The target is the flagellar protein FlbT from Rhodobacterales.

Target sequence: MALRLTLKPNEKIVVNGCVIRNADRRQLLTIENHADIVRGVDLLDESEAGTPVKNVYYFIQSCLLRPDIRDELVPVIQKDLAKLVPIFHEEIGGHIFEAANHVSGRDFYKAMRALRPLIKYEARLLEMLQSKDAETTAAE

Starting nanobody, numbered sequentially along its chain: QLQLVESGGGLVQAGGSMRLSCAASGSITGYSMGWHRQAPGKQRELVAAIYRDFTRYDDSVKGRFTISRDNTKNTVYLQMNSLKVEDTAVYYCARDSLISGIADYWGQGTQVTVSS

Predicted structure:
């Protein structure tokens, strides 16, 4: 079925691994067939990948966008995913194994999707730690 | 405006070693950094790149060159061993992008000349 996308000015999307950047005006696109679509909000900039989960996500994103470096990145991704397993408890850790399976199958789109819940969880943990540090500093 | 300044180039005999340094005027933490080179009459080419612990090398330098970084000093290094005359070029430090392979900041370059 057709999918309609409203693109913001200068928004990037990824359609089946192809990066498309919108011009300076809002545009409506219709995708008439099935496509693997990554919206701009789900793409990390290089500078945003400063946490363990975001770093792995960024490597997987790089595999999606840069076929020429996939063979070099995949072993690094699998090693980094393995390092995440002991950090997260069993309920959340399932996302790690799902992502690892997709990376093994060279489905980097699905691997990225599998990690999105873990990115959200990591962000909440970091906010909690920052809030505790701020409260401790203010109390002292 | 990040500024990158290369140093350590010069004349060296074939089979010798040389270490290049690239000092950055600001933080390079979280960015991909690379060494590129341009020989006379040739296009500039990537030699080595580093993003966190991930390193990449051109096939012509694998096993001979090592890229490294010290984020506390905002410095990137290129250790060049077993140098060949074919390595003669101007070497540039750059801040690269892992996902695009395009650099957004360049140094002025340092000359490396390998004599036989």
């Amino acid at each position: 079925m057709a999918l309609r996308l409203t693109l913001k000015p200068n928004e990037k999307i990824v359609v089946n691994g192809c990066v498309i950047r919108n011009a300076d005006r809002r545009q409506l696109l219709t995708i008439e067939n099935h496509a693997d679509i990554v919206r701009g909000v789900d793409l990390l900039d290089e500078s945003e990948a400063g946490t363990p989960v975001k770093n792995v996500y960024y490597f997987i994103q790089s595999c999606l966008l840069r076929p020429d470096i996939r063979d070099e990145l995949v072993p690094v991704i699998q090693k980094d995913l393995a390092k995440l397993v002991p950090i997260f408890h069993e309920e959340i850790g399932g996302h790690i194994f799902e992502a690892a399976n997709h990376v093994s199958g060279r489905d980097f789109y699905k691997a990225m999707r599998a990690l999105r819940p873990l990115i959200k969880y990591e962000a909440r943990l970091l906010e909690m730690l920052q809030s505790k540090d701020a409260e401790t500093t203010a109390a002292e | 405006q990040l500024q990158l300044v290369e140093s350590g180039g010069g004349l060296v005999q074939a089979g010798g070693s040389m270490r290049l340094s690239c000092a950055a005027s600001g933080s390079i933490t979280g960015y991909s950094m690379g060494w590129h080179r341009q020989a006379p009459g040739k296009q500039r080419e990537l030699v080595a790149a580093i993003y966190r612990d991930f390193t990449r090398y051109d096939d012509s330098v694998k096993g001979r060159f090592t890229i490294s970084r010290d984020n506390t000093k905002n410095t990137v290094y290129l250790q060049m061993n077993s140098l060949k005359v074919e390595d003669t070029a101007v070497y540039y430090c750059a801040r690269d992008s892992l996902i695009s392979g395009i650099a957004d900041y360049w140094g002025q370059g340092t000359q490396v000349t390998v004599s036989s």

Every structure and outcome here comes from computational prediction, and none has been measured in a laboratory.

The first candidate, F54V in the nanobody's CDR2, is predicted to be strongly deleterious. In the starting design, which serves as the incumbent, the phenylalanine ring rests against F59, E72 and L73 on the target's helices. With valine, the binder has no reliably modelled position on FlbT. Valine is also hydrophobic, but it is probably too short to span the surface that the ring covers. The incumbent stands.

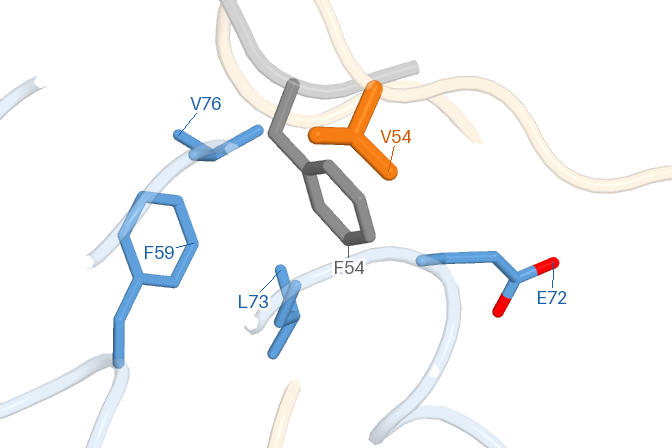
F54V near target residues F59, E72, L73 and V76, with the old side chain in gray, the new one in orange and the target's residues in blue. In every panel, a dashed line is a polar contact in that particular model; the text goes by what most predictions agree on, which may be fewer bonds.

R56Q, also in CDR2, is expected to hurt binding. The arginine lies along the target's I69 and forms a salt bridge with its E72, although it also sits close to the like-charged target residue R66. Glutamine hydrogen bonds to E72, but gives up both the charge pairing and the I69 contact. Those interactions seem to be worth more than any relief from repulsion, and R56 stays.

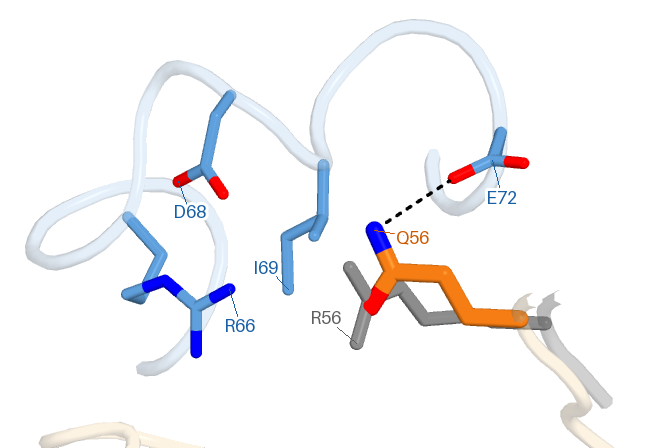
R56Q with target residues R66, D68, I69 and E72.

With R56Y at the same position, predicted affinity decreases sharply. No dependable complex emerges, so there are no tyrosine contacts to compare with those of arginine. A plausible reading is that a rigid, neutral ring cannot replace a flexible chain that runs past the target's I69 and delivers a positive charge to E72. The candidate is dropped.

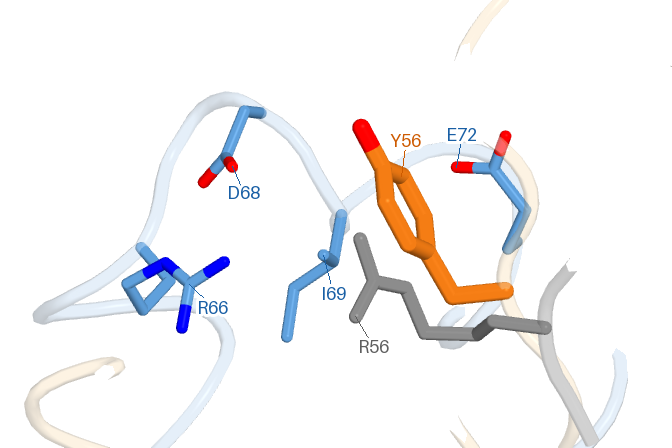
R56Y beside R66, D68, I69 and E72 of the target.

The CDR2 substitution Y51W is predicted to impair binding. Tyrosine sits against target residues E46, Y58 and F59. Tryptophan keeps those neighbours, adds a hydrogen bond to E46 and reaches A49 and N55. Elsewhere, the binder's F54 gains contact with target V76, while its I99 loses target S62. The contacts do not readily explain the decline, though the larger ring may shift the fit. A longer list of interactions need not mean a better design, and the incumbent remains.

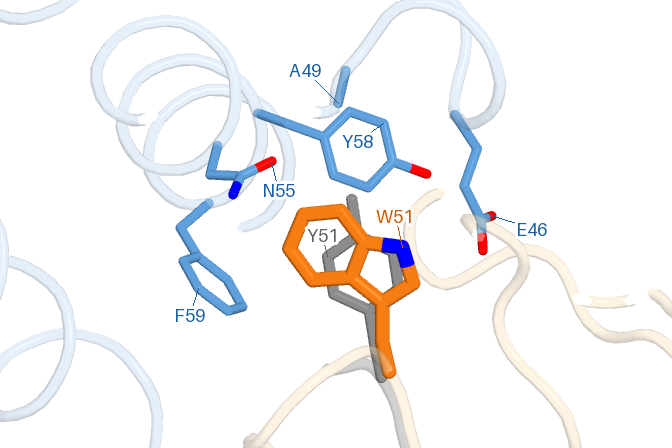
Y51W among target residues E46, A49, N55, Y58 and F59.

Y51E is expected to hurt badly. The tyrosine's contacts with the target's E46, Y58 and F59 give way to a complex too uncertain to interpret. Glutamate would bring a negative charge close to the acidic E46 while offering less nonpolar surface to the aromatic rings, which likely accounts for the loss. It is not adopted.

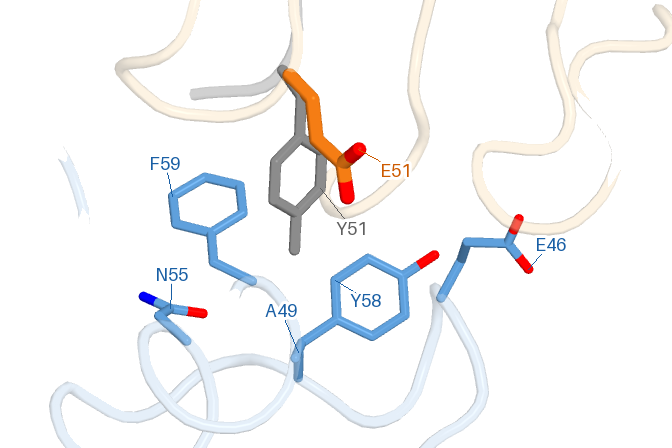
Y51E with the target's E46, A49, N55, Y58 and F59.

D53N, in CDR2, is predicted to be beneficial. The aspartate has no consistent partner on FlbT, whereas asparagine hydrogen bonds to target residues N55 and D80 and leans against F59. The binder's I99 loses touch with target S62. Aspartate and asparagine are nearly the same size, but the amide is neutral and can donate hydrogen bonds, so it probably turns an unfavorable approach to D80 into a useful one. The D53N design becomes the incumbent.

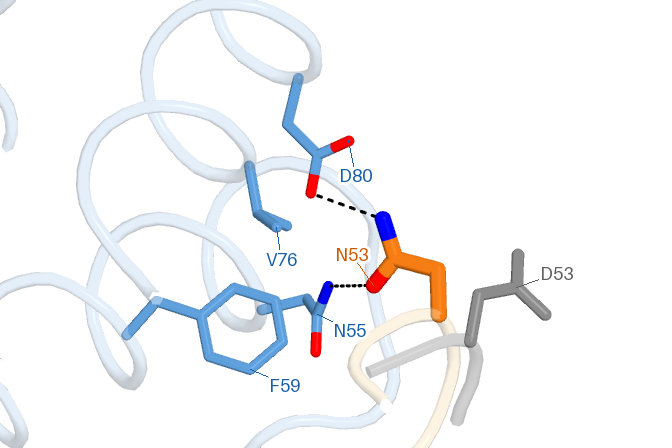
D53N alongside target residues N55, F59, V76 and D80.

On this new background, F54W is predicted to impair binding severely. Phenylalanine contacts the target's F59, E72, L73 and V76, and tryptophan touches all of these as well as I69. Its neighbours in the binder fare worse: N53 loses target F59, and both R56 and L98 lose target I69. The bulkier ring appears to claim space at their expense, which shows why a substitution should be read together with its surroundings. F54 is retained.

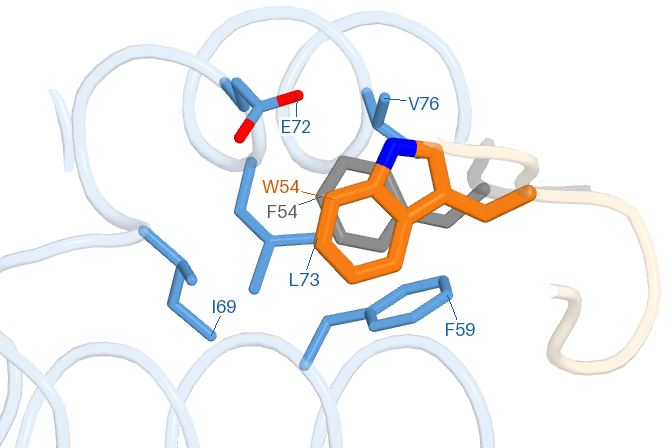
F54W with F59, I69, E72, L73 and V76 of the target.

The CDR2 candidate R52T is predicted to be neutral. Arginine lies against the target's N55, hydrogen bonds to it and also bonds to the backbone of target A49. Threonine preserves the interactions with N55, but the A49 bond disappears, as does the contact between binder N53 and target F59. Holding on to N55 may be enough in this setting. With no clear gain, the incumbent keeps R52.

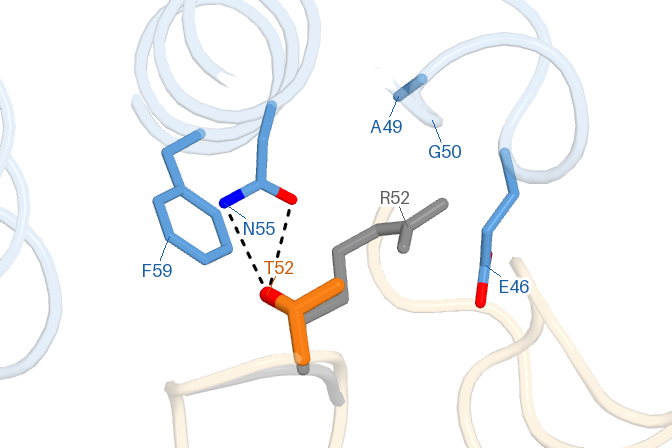
R52T near target residues E46, A49, G50, N55 and F59.

Predicted affinity is essentially unchanged by Y31L in CDR1. The tyrosine only grazes E46 and S47 in a loop of the target. Leucine settles more closely against E46, but the backbone hydrogen bond between that residue and the binder's L98 is lost. The gain and loss may cancel, or this side chain may simply contribute little. Y31 stays.

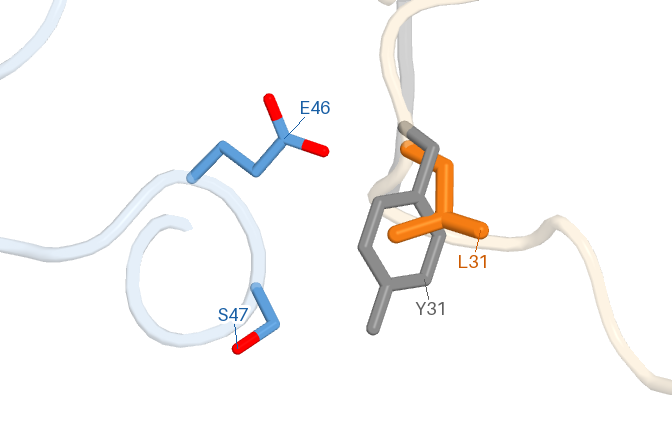
Y31L beside the target's E46 and S47.

I99L, in CDR3, is expected neither to help nor to hurt. Isoleucine contacts target residues Y58 and L65, and leucine touches Q61 and S62 in addition. These side chains are equal in size and differ in where they branch, so they may bury a similar amount of nonpolar surface against this helix. The substitution is not carried forward.

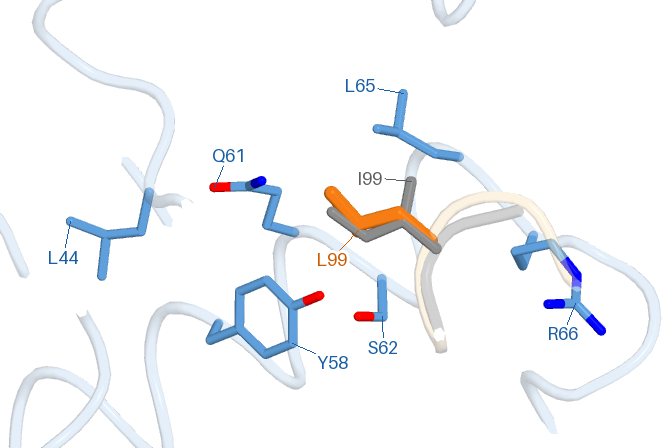
I99L among target residues L44, Y58, Q61, S62, L65 and R66.

The CDR3 substitution D96Y is predicted to be highly deleterious. Aspartate makes only marginal contact with the target's E46, yet the tyrosine variant cannot be placed on FlbT with any certainty. Direct contacts do not explain so large an effect. Perhaps D96 supports the shape of CDR3, or there is no room for a ring at its position. The incumbent is unchanged.

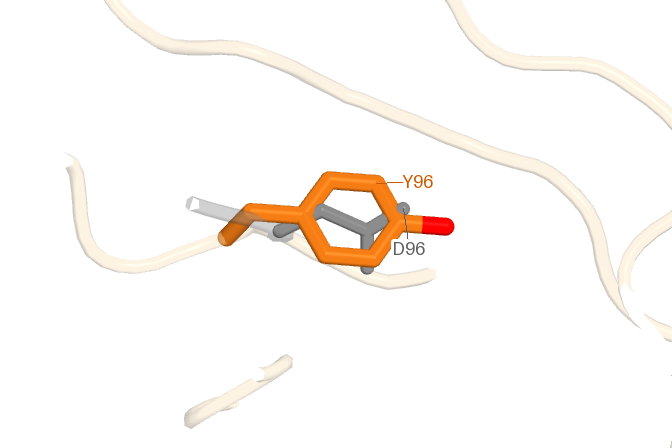
D96Y laid onto the earlier design's pose, with no target residue close enough to be drawn.

F54R brings a steep decrease in predicted affinity. Where phenylalanine nestles among the target's F59, E72, L73 and V76, arginine yields no trustworthy arrangement of the complex. The nearby E72 might look like an invitation for a positive charge, but the rest of the patch is hydrophobic, and burying a charged group there is probably costly. F54 stays in place.

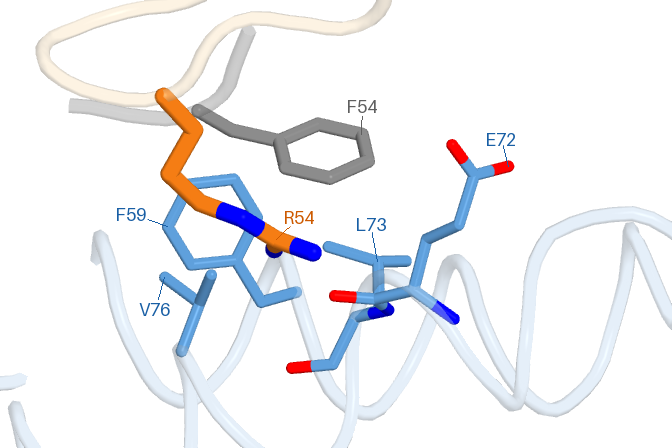
F54R laid onto the earlier design's pose, with target residues F59, E72, L73 and V76.

S97N, in CDR3, is predicted to improve binding. Serine just brushes the target's E46 and R66, while the longer asparagine makes a hydrogen bond to E46. Nearby, the binder's I99 picks up contacts with target Q61 and S62, suggesting that the new bond helps seat the loop against the helix. This candidate takes over as the incumbent, which now carries D53N+S97N.

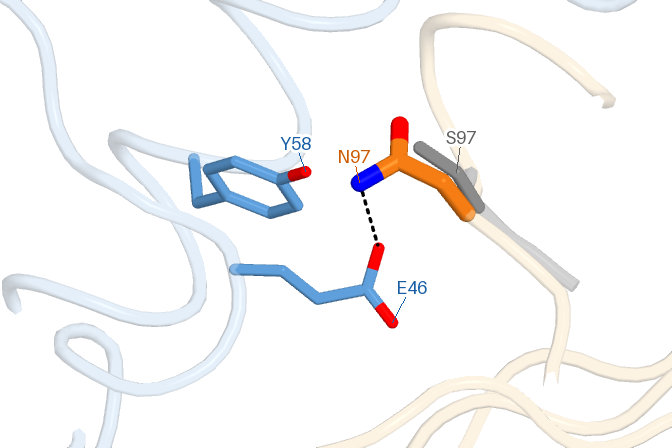
S97N with E46 and Y58 of the target.

At the next CDR3 position, L98H is expected to hurt greatly. Leucine fits among target residues Y58, F59, S62 and I69, with backbone hydrogen bonds to E46 and R66. Histidine keeps those bonds and the Y58 contact, touches E46 and hydrogen bonds to S62, but lets go of F59 and I69. The binder's I99 gains a backbone bond to target R66 and loses Q61, while binder residues N53 and N97 lose their respective links to F59 and E46. New polar interactions apparently cannot repay the lost hydrophobic fit and the disturbance around it. L98 is kept.

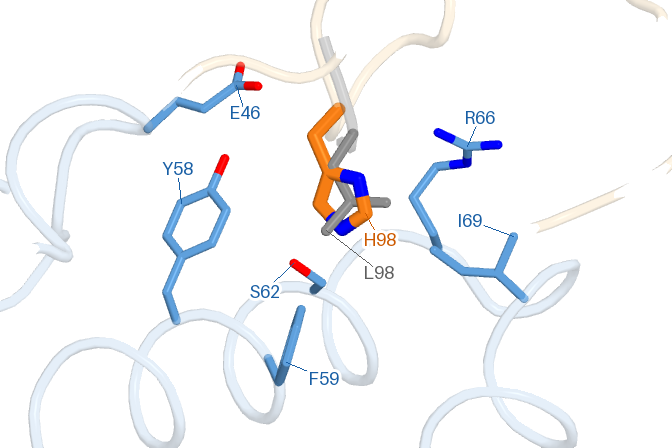
L98H among the target's E46, Y58, F59, S62, R66 and I69.

Back in CDR2, R56F is predicted to be strongly deleterious. Phenylalanine still touches the target's I69 and E72, but cannot form arginine's salt bridge. The binder's K62 pairs with E72 instead, and its R52 loses both its hydrogen bond and its close contact with target N55. Taken with the glutamine and tyrosine results, this suggests that the positive charge is needed at position 56 itself, and that a bridge from elsewhere does not replace it. The incumbent holds.

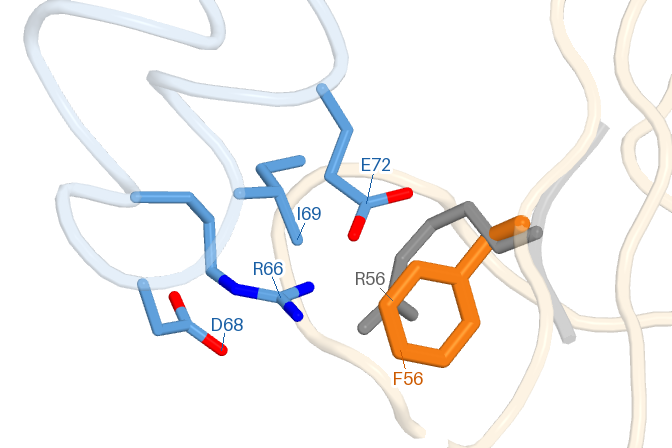
R56F near target residues R66, D68, I69 and E72.

Predicted affinity decreases with N97D in CDR3. The asparagine's hydrogen bond to target E46 is replaced by a close approach of negative charges, and the binder's I99 slips away from target Q61. Since the shape hardly changes, repulsion and the loss of a hydrogen bond donor are the likely causes. As at position 53, an amide fares better than an acid when facing a target carboxylate, and N97 remains.

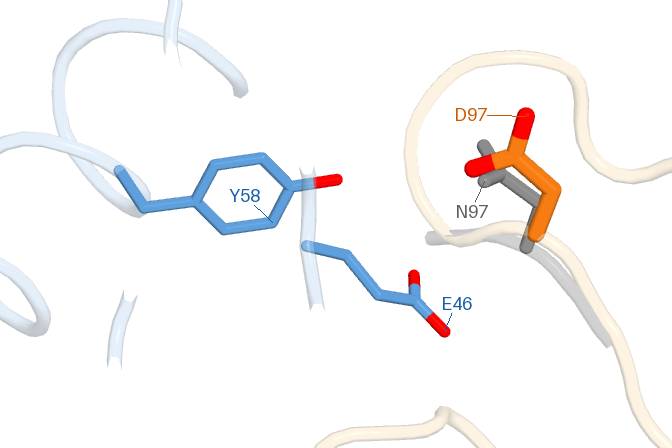
N97D beside target residues E46 and Y58.

F54V, now made in the D53N+S97N incumbent, is again predicted to impair binding severely. Removing the ring that lies against the target's F59, E72 and L73 leaves no credible model of the complex. The hydrogen bonds acquired elsewhere do not seem to have made this hydrophobic anchor dispensable, and the candidate is set aside.

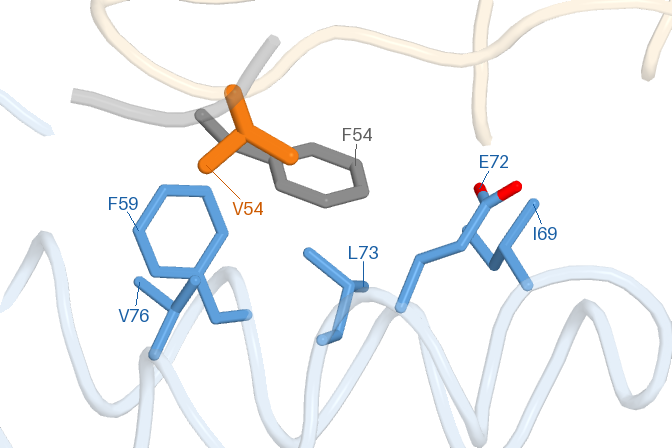
F54V with the target's F59, I69, E72, L73 and V76.

With Y51K in CDR2, predicted affinity increases. In the incumbent, tyrosine contacts target residues E46, Y58 and F59 and hydrogen bonds to the E46 backbone. Lysine keeps the same neighbours and exchanges that bond for a salt bridge with E46. The binder's R52 also rearranges, giving up hydrogen bonds to target A49 and N55 to lie against F59 and form a salt bridge with D80, while binder N53 loses its F59 contact. Lysine's hydrocarbon stem probably stands in for the ring while its tip complements the acid, a reading consistent with the poorer results for glutamate and bulky, neutral tryptophan. The substitution is adopted.

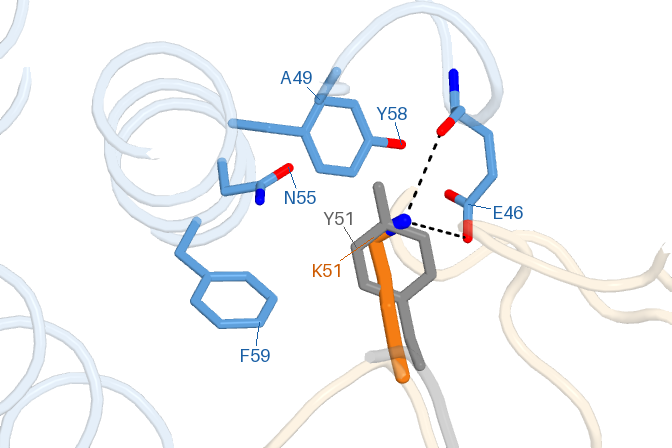
Y51K among target residues E46, A49, N55, Y58 and F59.

The best design overall is therefore Y51K+D53N+S97N. Its predicted binding is far better than that of the starting nanobody, and its interface is modelled with confidence.

Final sequence: QLQLVESGGGLVQAGGSMRLSCAASGSITGYSMGWHRQAPGKQRELVAAIKRNFTRYDDSVKGRFTISRDNTKNTVYLQMNSLKVEDTAVYYCARDNLISGIADYWGQGTQVTVSS

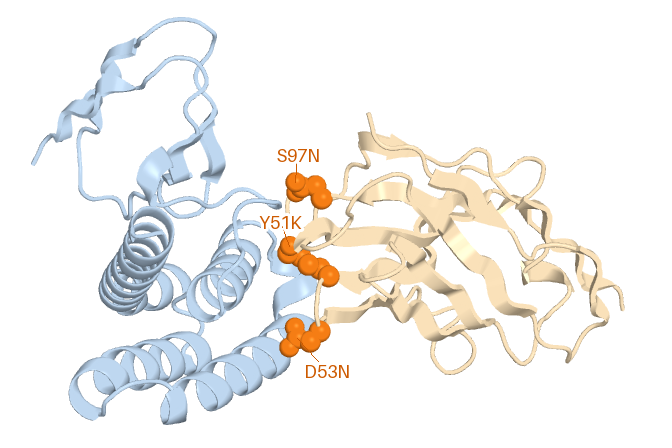
The whole final complex, with FlbT in pale blue, the nanobody in pale orange and the side chains of Y51K+D53N+S97N as orange spheres.

Against FlbT, the predictions favor a binder that covers the target's helical surface with well-sized hydrophobic side chains. Phenylalanine at binder position 54 suits the patch formed by target F59, E72, L73 and V76, and leucine at 98 fits among Y58, F59, S62 and I69. Position 99 accepts either isoleucine or leucine against the target's Y58 and L65. Backbone hydrogen bonds from binder S32 and L98 to target E46, and from L98 to R66, accompany this core.

Around it, the predictions favor positive charges and hydrogen bond donors facing the target's acids: lysine at 51 and asparagine at 97 for E46, arginine at 56 for E72, and asparagine at 53 for D80. The binder's R52 also pairs with D80 in the final design, although threonine is tolerated there before that bridge appears. Position 31 accommodates leucine about as well as tyrosine.

The changes to avoid, by these predictions, are acidic side chains at binder positions 51, 53 and 97, tryptophan at 51, a smaller, larger or charged residue at 54, neutral replacements at 56, and histidine at 98. D96 is best retained even though it has little contact with the target, since tyrosine there is expected to hurt badly.